# An antibody Fv against a Thermococci AsnC/Lrp ligand-binding domain protein

The binder covered a target surface made of an acidic loop, the helix and strand on either side of it, and a neighbouring hydrophobic patch that reached a second helix. The target was a transcription regulator AsnC/Lrp ligand binding domain-containing protein from Thermococci, and the sequence used may be just one domain of it. All structures and effects described here were computed predictions, and real binding could differ.

Target sequence: MPLGIYILKTVPGKEKEVQKKLLEEFEFDEAYVVTGQFDIIAKIFVPLTRRGFEELKERIAELEGVKEVKYLEAIV

Starting Fv: VH: QVQLVQSGAEVKKPGASVKVSCKASGYISDNYRMHWVRQAPGQGLEWMGETRPLIDSTTYNEKFKGKATMTRDTSTSTAYMELSSLRSEDTAVYYCTIQELGEESKYYWGQGTLVTVSS VL: DIVMTQTPLSLSVTPGQPASISCRSSQSLLQFLSLFLGEWYLQKPGQSPKLLIYKLSNRYSGVPDRFSGSGSGTGFTLKISRVEAEDVGVYYCFQKFQGKGTFGGGTKLEIK

Predicted complex (target, then binder):
Amino acid sequence: MPLGIYILKTVPGKEKEVQKKLLEEFEFDEAYVVTGQFDIIAKIFVPLTRRGFEELKERIAELEGVKEVKYLEAIV
Amino acid sequence: QVQLVQSGAEVKKPGASVKVSCKASGYISDNYRMHWVRQAPGQGLEWMGETRPLIDSTTYNEKFKGKATMTRDTSTSTAYMELSSLRSEDTAVYYCTIQELGEESKYYWGQGTLVTVSS
Amino acid sequence: DIVMTQTPLSLSVTPGQPASISCRSSQSLLQFLSLFLGEWYLQKPGQSPKLLIYKLSNRYSGVPDRFSGSGSGTGFTLKISRVEAEDVGVYYCFQKFQGKGTFGGGTKLEIK
Repeated sequence: MPLGIYILKTVPGKEKEVQKKLLEEFEFDEAYVVTGQFDIIAKIFVPLTRRGFEELKERIAELEGVKEVKYLEAIV
Repeated sequence: QVQLVQSGAEVKKPGASVKVSCKASGYISDNYRMHWVRQAPGQGLEWMGETRPLIDSTTYNEKFKGKATMTRDTSTSTAYMELSSLRSEDTAVYYCTIQELGEESKYYWGQGTLVTVSS
Repeated sequence: DIVMTQTPLSLSVTPGQPASISCRSSQSLLQFLSLFLGEWYLQKPGQSPKLLIYKLSNRYSGVPDRFSGSGSGTGFTLKISRVEAEDVGVYYCFQKFQGKGTFGGGTKLEIK
């Protein structure tokens, strides 16, 4: 099953709201609020192409409270 | 193999409440979606709601808001679904089901709990 | 709210012949990945439902390769390439949209 990994920066104070949307609306398998340069790391196993995962990144970026999204392609 | 074990069949009068339990017979990770599903006699499957204990999230089918309450006892790892103000139309088999999340999701179904509501 | 319309309501199939069951959604399933989360279940008489297909097209462990799933925009389809006697039961589709799940109405498969 293809894996998408996403790292997000959120508006301060919106971390849990965004986490909840990823898990409930986008049906992500995992989403963690973290410390460091980014606020959320999230993982989804879904039969998408690389282009599909890029489109998913763009849809995540449209969520209220999301400042930045990066898609990390899993190689192994 | 891991199984979901539900509480036994119950007979209730209209207006009463019922609380169905669901517990895994072995280890399941804490990262899962649990659904509650009912099936009236001779009818199809009806989704009642979902819980995600890792994030303390519960989502109800609008039909069951105010009627069903889904809870979990973390000390015993037992899930509960409570229906209030029972009517004869609530007579059904009630299932719990778990999707354990990860690269290879594992799906588990309870054996079902028959709840009969009759005068 | 999403309505899932499952067709046909029943099938009577000669052993060895193909079968096809469809579910259509009242709304597009492409938003929020709902299409790619579609599932198919088989419920045999007196048993709990058992998963056949998850995430649109992936066969669950132990499911024969004669079962396949596919879909587009507003719906998804289960195909059985050669029906066997053990395939008798009621088939249900399931999808999630914005965190809420919906089952199709069911399709009863019988052997002719």

Numbering is sequential along each chain. Antibody residues carry VH or VL, and all others belong to the target.

At the start, VH R33 and VL K96 formed salt bridges with target E27, while VH R52 hydrogen-bonded to the backbone of L23, F28 and D29. VL L33 and VL F36 covered the patch around L48, and VL K55 lay against M1 and F45 while pairing with D29. Each variant was built on and compared with the baseline, meaning the best design up to that point.

## The acidic loop and its flanks

Variant 1 combined VH R33->Y in CDR-H1 with VL F36->L in CDR-L1 and was expected to reduce affinity sharply. The complex could not be modelled with confidence, so the new contacts were unknown. Losing the positive charge at E27 was a plausible cause, but so was shrinking the side chain that had covered V46, P47 and L48.

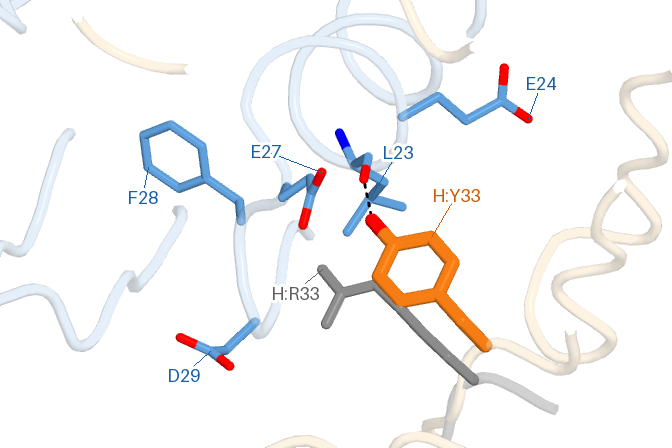
VH R33->Y near target E27 and F28, with the old side chain in gray, the new one in orange and target residues in blue. Dashes in these pictures mark polar contacts in a single prediction; the description keeps to bonds found in a majority of the models.

Variant 2, carrying VH G102->P in CDR-H3 and VL F36->Y, was expected to leave affinity about the same. Proline rested on E30, where glycine had only grazed D29 and F45. Tyrosine kept the contacts with V46, P47 and L48, suggesting room for its hydroxyl. The backbone hydrogen bond from VL L30 to R59 disappeared, and the baseline stood.

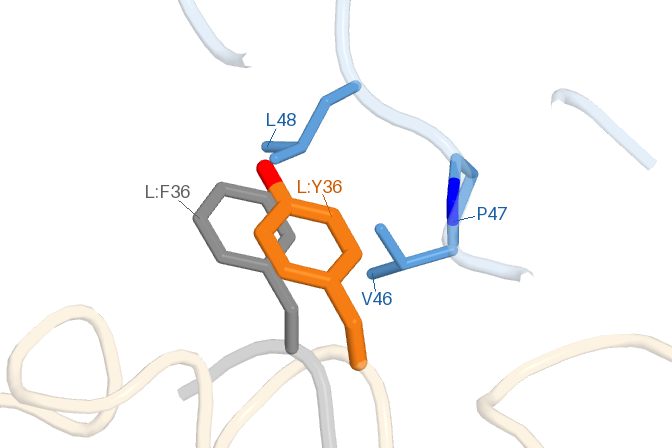
VL F36->Y beside target V46, P47 and L48.

For variant 3, with VH L54->Q in CDR-H2, VH G102->P and VL Q98->W in CDR-L3, little change in affinity was expected. Unlike leucine, glutamine hydrogen-bonded to the A31 backbone. Proline met D29 and F45, while tryptophan merely brushed E24 and E25. Losses elsewhere, including VL L33 against L56 and the VL L30 bond to R59, may have offset these gains. None of the mutations was kept.

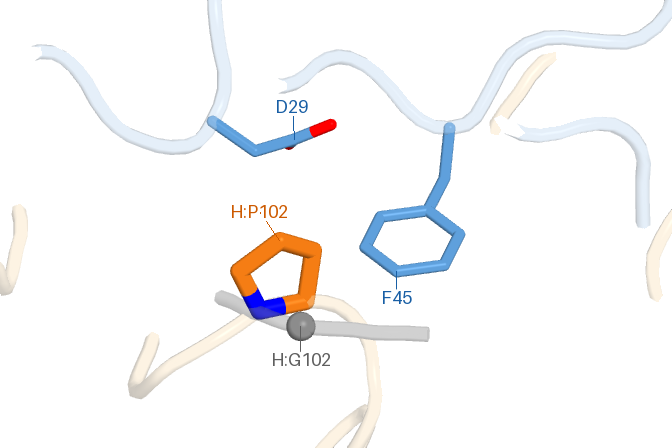
VH G102->P next to target D29 and F45.

Variant 4 paired VH L54->Q with VL Q31->H in CDR-L1 and was expected to enhance affinity, so it became the baseline. VH Q54 again bonded to the A31 backbone. VL H31 settled against F26, whereas the glutamine it replaced had only skimmed R59. Its neighbour VL F32 gained contacts with L48, L56 and R59, although VL L30 lost its bond to R59. The loop appeared to sit more fully on the hydrophobic patch, but neither mutation could be credited alone.

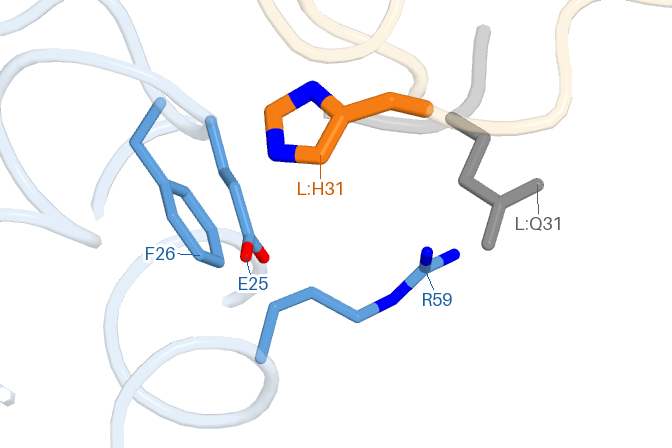
VL Q31->H with target E25, F26 and R59.

## VL CDR-L1, CDR-L3 and the target helices

Variant 5 introduced VH Q54->W, VH G102->I and VL F32->D, which together were expected to reduce affinity. Tryptophan spread over L23, E30, A31 and Y32 but gave up the backbone hydrogen bond, and isoleucine found no lasting partner. Aspartate hardly reached R59, where phenylalanine had covered L48, E55, L56 and R59. VL H31 also left F26. A short, charged side chain was probably a poor match for that largely nonpolar surface.

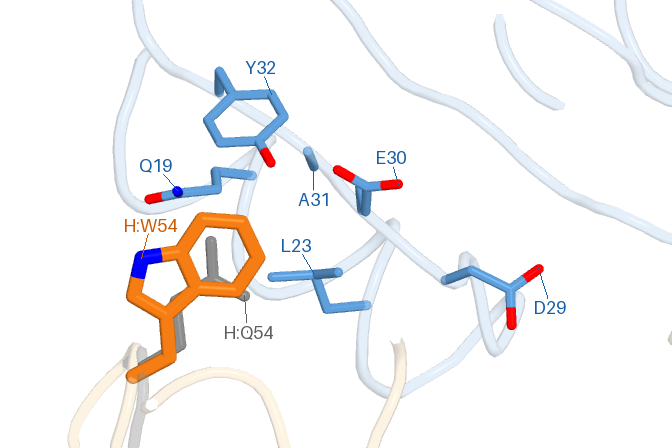
VH Q54->W among target L23, E30, A31 and Y32.

VH R33->Y and VL F32->L, in variant 6, were also expected to reduce affinity. Tyrosine hydrogen-bonded to E27 and the L23 backbone but could not replace the salt bridge. Leucine retained only L56 from the broad footprint of the phenylalanine. Either the missing charge or the smaller hydrophobic surface could have been responsible.

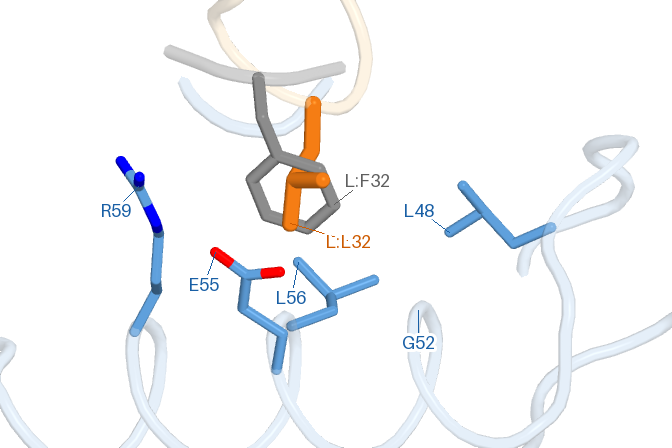
VL F32->L facing target L48, E55, L56 and R59.

Variant 7 carried VL L30->G, VL N58->E and VL K96->E, and reduced affinity was expected. Glycine made only glancing contact with R59, and the CDR-L2 glutamate stayed on M1 as asparagine had. In CDR-L3, the lysine's salt bridge gave way to a negative charge close to E27. Repulsion there was the likeliest explanation, though it was not tested separately.

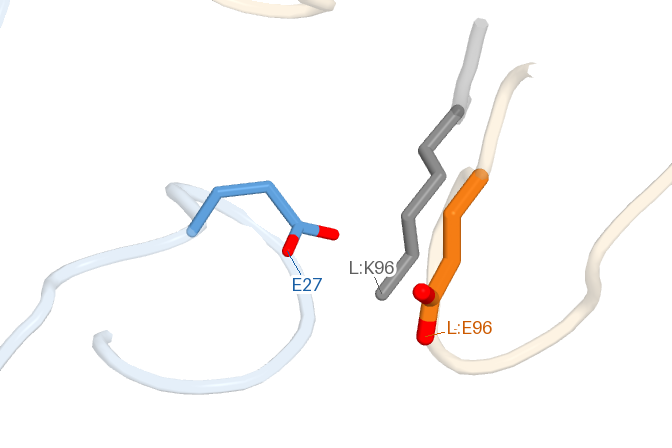
VL K96->E opposite target E27.

With VH R33->S and VL F32->E, variant 8 was expected to reduce affinity, leaving variant 4 as the baseline. Serine kept none of the arginine's interactions with E27. Glutamate left the hydrophobic patch and formed no salt bridge with nearby R59, while VL H31 lost F26. Both the charged and the nonpolar parts of the interface thus lost contacts.

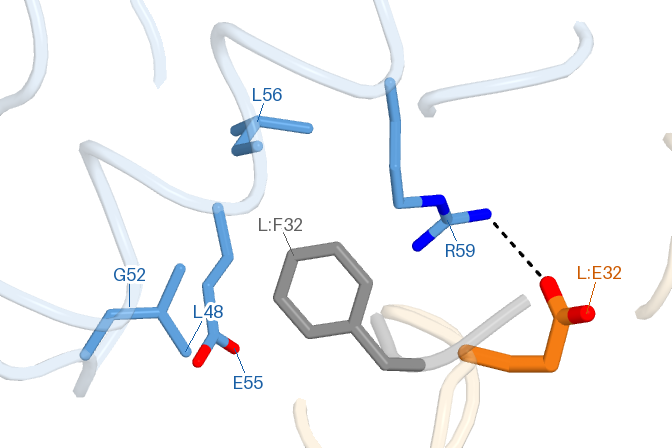
VL F32->E near target L48, E55, L56 and R59.

Variant 9 made the single mutation VL Q98->W, which was expected to enhance affinity and was carried forward. Glutamine had scarcely reached E24, whereas tryptophan lay against E25, and VL H31 gained contact with E25 too. A broad ring can cover the nonpolar stem of a glutamate, which may explain why an aromatic residue suited this acidic helix end. The same mutation had brought no net gain in variant 3, where the ring made only marginal contact.

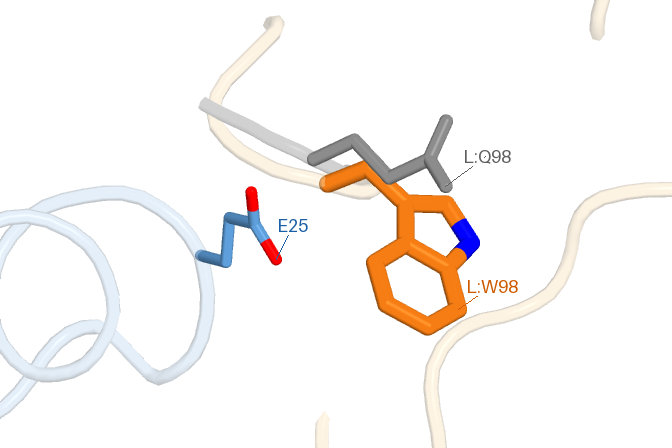
VL Q98->W alongside target E25.

Variant 10 made the single mutation VL L33->F, which was expected to reduce affinity and was not kept. Leucine had contacted F26 and L56, while phenylalanine contacted L48 and L56. VL H31 lost its packing with E25 and F26 and its hydrogen bond to the E25 backbone. In this setting, the larger ring seemed to unsettle the rest of CDR-L1.

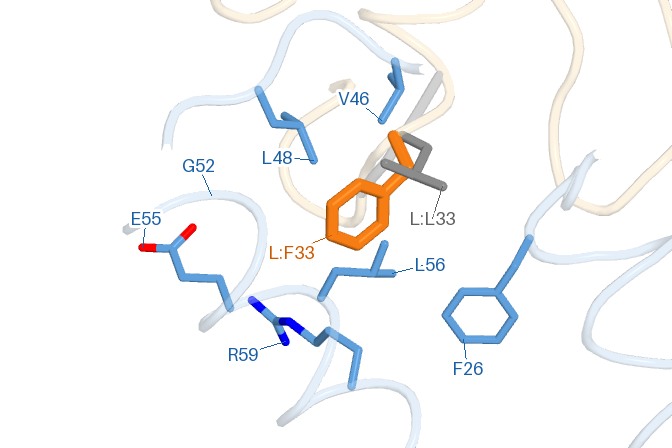
VL L33->F among target F26, L48 and L56.

## VH CDR-H2, the target strands and the adjoining loops

Variant 11 joined VH P53->A to VL F36->Y and was expected to enhance affinity, making it the new baseline. Neither residue at VH position 53 held a steady target contact, and tyrosine sat on P47 and L48 as phenylalanine had. However, VH R52 gained hydrogen bonds to the F28 and D29 backbone, and VH Q54 gained packing with L23. VL L33 lost L56, and VL K55 lost its salt bridge to D29. Removing proline may have let its neighbours fit better, although a contribution from tyrosine could not be excluded.

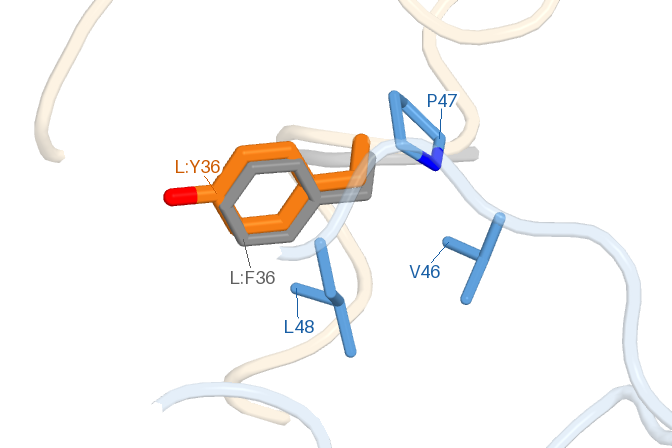
VL F36->Y over target V46, P47 and L48.

In variant 12, VL K55->N in CDR-L2 was expected to have little effect on affinity. Asparagine kept M1 and P47 but lost both the packing and the backbone hydrogen bond with F45. Elsewhere, VL W98 gained F26 and VL H31 lost its bond to E25. The lysine appeared replaceable, though it stayed in the baseline.

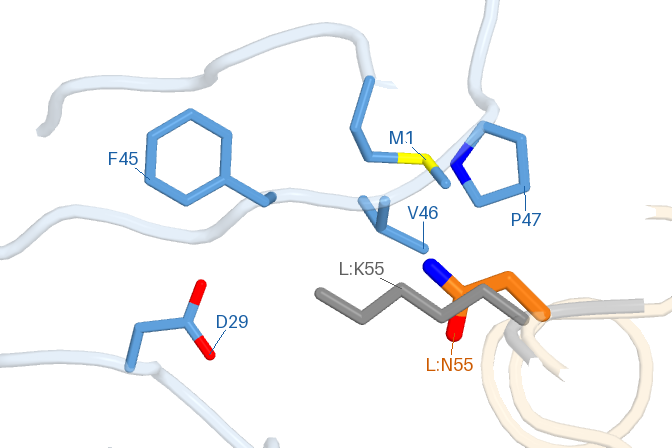
VL K55->N near target M1, D29, F45 and P47.

The mutations of variant 13, VH R52->F and VH E103->P, were expected to reduce affinity. Phenylalanine still touched L23 but could not donate the arginine's hydrogen bonds to the backbone of L23, F28 and D29. VH R33 shifted its backbone bonding from E27 to L23 and F28, and VH Q54 lost L23. Since proline preserved the CDR-H3 contact with F45, loss of the arginine was the more probable cause.

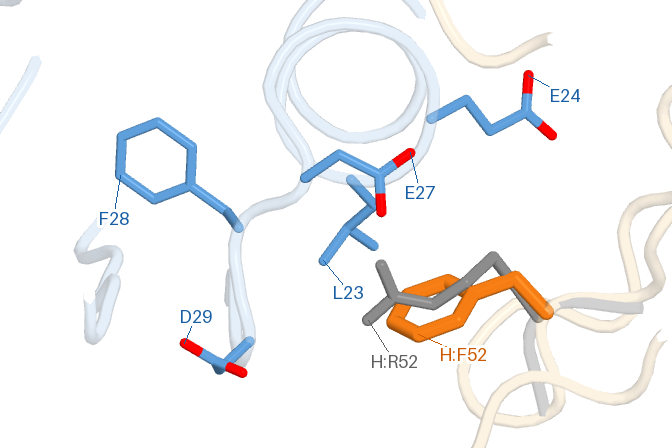
VH R52->F beside target L23, F28 and D29.

Variant 14 combined VH R33->H with VH R52->L, and a large reduction in affinity was expected. Histidine offered E27 a hydrogen bond in place of a salt bridge. Leucine leaned on L23 and E24 without bonding to the backbone. New contacts, including a bond from the VH G102 backbone to D29, did not compensate. This acidic loop seemed to favor long, positive side chains able to reach both carboxylates and backbone carbonyls.

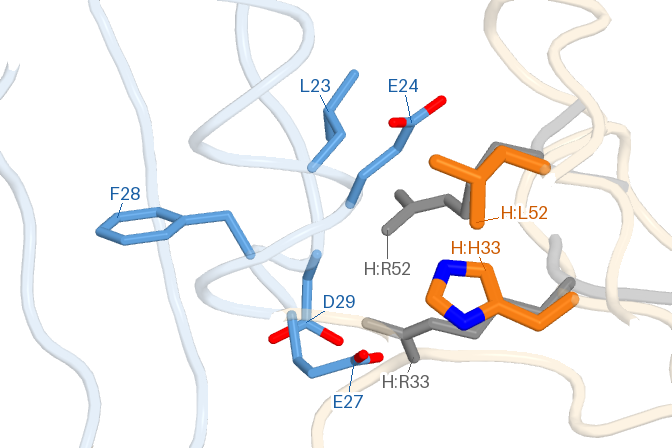
VH R52->L and VH R33->H with target L23, E24, E27, F28 and D29.

VL H31->Y, the only mutation in variant 15, was expected to leave affinity roughly unchanged and was not adopted. Tyrosine kept the hydrogen bond to the E25 backbone but not the histidine's packing with E25 and F26, and VL L33 moved from F26 to L56. That packing was apparently dispensable in this arrangement.

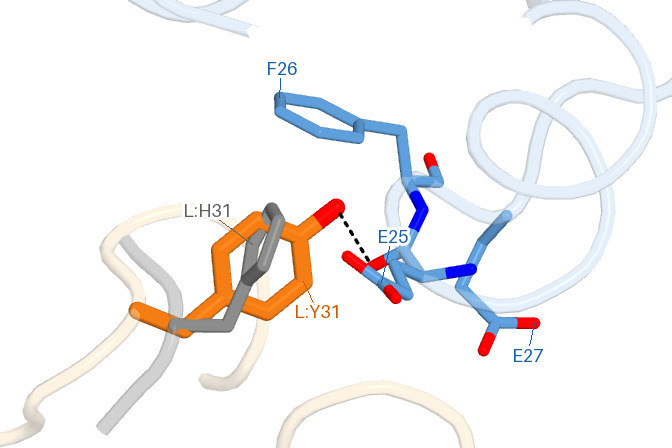
VL H31->Y next to target E25, F26 and E27.

Variant 16, with VH Q54->N and VL G99->F in CDR-L3, was expected to reduce affinity greatly. Asparagine, one methylene shorter than glutamine, no longer reached L23 or the A31 backbone. Phenylalanine pressed on E24 and E25, which glycine had only brushed. Despite some gains elsewhere, VH R52 lost its backbone bond to D29 and VL H31 its bond to E25. Shorter reach, crowding by the new ring, or both could have been at fault.

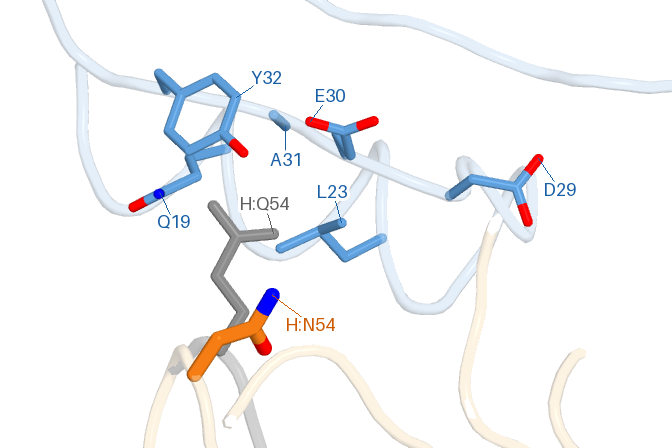
VH Q54->N near target L23, D29 and A31.

## The hydrophobic surface around target F45, L48 and L56

Variant 17 brought together VH M34->L, VH G102->P and VL L33->F. It was expected to enhance affinity and became the baseline. VH position 34 made no steady target contact before or after. Proline rested on F45, which glycine had only grazed, and phenylalanine spanned F26, L48 and L56, where leucine had held F26 alone. Unlike in variant 10, the ring kept F26 and VL H31 stayed against it too. This suggested that the value of VL F33 depended on the surrounding sequence, though the separate contributions were unknown.

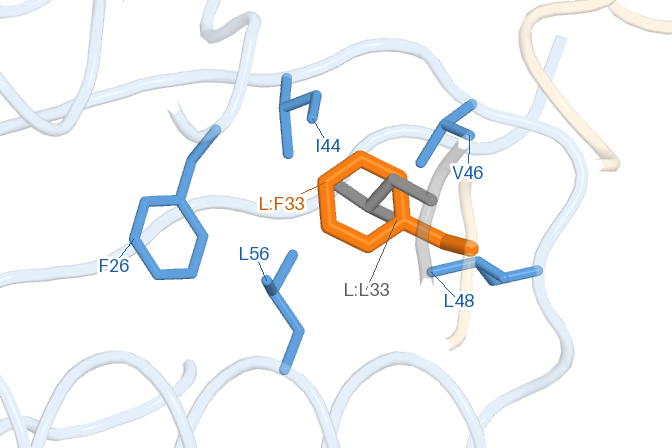
VL L33->F amid target F26, L48 and L56.

For variant 18, VH E104->S in CDR-H3 and VL F32->V were expected to make little difference to affinity, and neither was kept. VH position 104 had no lasting target contact either way. Valine retained only E55 from a footprint that had also included L48, G52, L56 and R59, while VL W98 gained R59. The contacts did not explain why so much lost packing was tolerated.

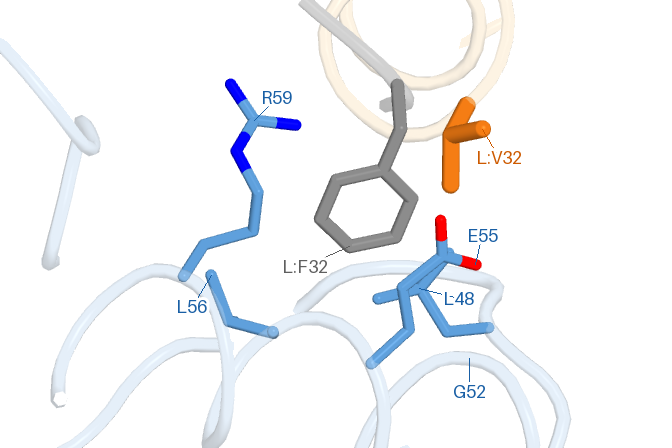
VL F32->V facing target L48, G52, E55, L56 and R59.

## The whole interface

The best design was variant 17, which was expected to enhance affinity greatly over the starting Fv and had a confidently predicted interface. It carried VH M34->L, VH P53->A, VH L54->Q and VH G102->P, together with VL Q31->H, VL L33->F, VL F36->Y and VL Q98->W.

Final Fv: VH: QVQLVQSGAEVKKPGASVKVSCKASGYISDNYRLHWVRQAPGQGLEWMGETRAQIDSTTYNEKFKGKATMTRDTSTSTAYMELSSLRSEDTAVYYCTIQELPEESKYYWGQGTLVTVSS VL: DIVMTQTPLSLSVTPGQPASISCRSSQSLLHFFSLYLGEWYLQKPGQSPKLLIYKLSNRYSGVPDRFSGSGSGTGFTLKISRVEAEDVGVYYCFQKFWGKGTFGGGTKLEIK

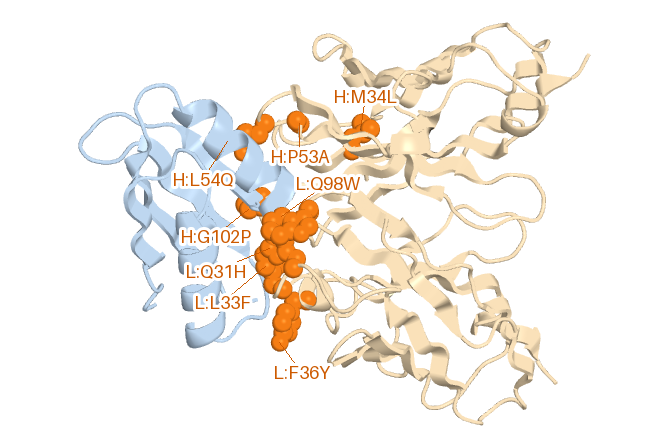
The final complex, with the target in pale blue, the binder in pale orange and side chains that differ from the start as orange spheres.

The predictions favored positive hydrogen-bond donors around the acidic loop: VH R33 and VL K96 for target E27, and VH R52 for the backbone of L23, F28 and D29. Every variant that replaced one of them fared worse, although each also carried another mutation. Beside them, glutamine at VH position 54 had the length and polarity to reach the A31 backbone.

Around that core, the predictions favored rings: VL H31, VL F32 and VL F33 over F26, L48 and L56, tyrosine or phenylalanine at VL position 36 over P47, and VL W98 near E25 and F26. Only the tryptophan improved the design as a single mutation. VL F33 and VH P102 appeared useful only in a suitable context, while VL Y31, VL N55 and, alongside VL F33, VL V32 were tolerated.

The changes to avoid, on these predictions, were removing the central arginines, placing a new negative charge beside E27, and putting acidic residues at VL position 32. Shortening VH Q54 while adding bulk at VL G99 was also strongly disfavored. Extra packing generally did not pay when it cost the salt bridges to E27 or the backbone hydrogen bonds made by CDR-H2.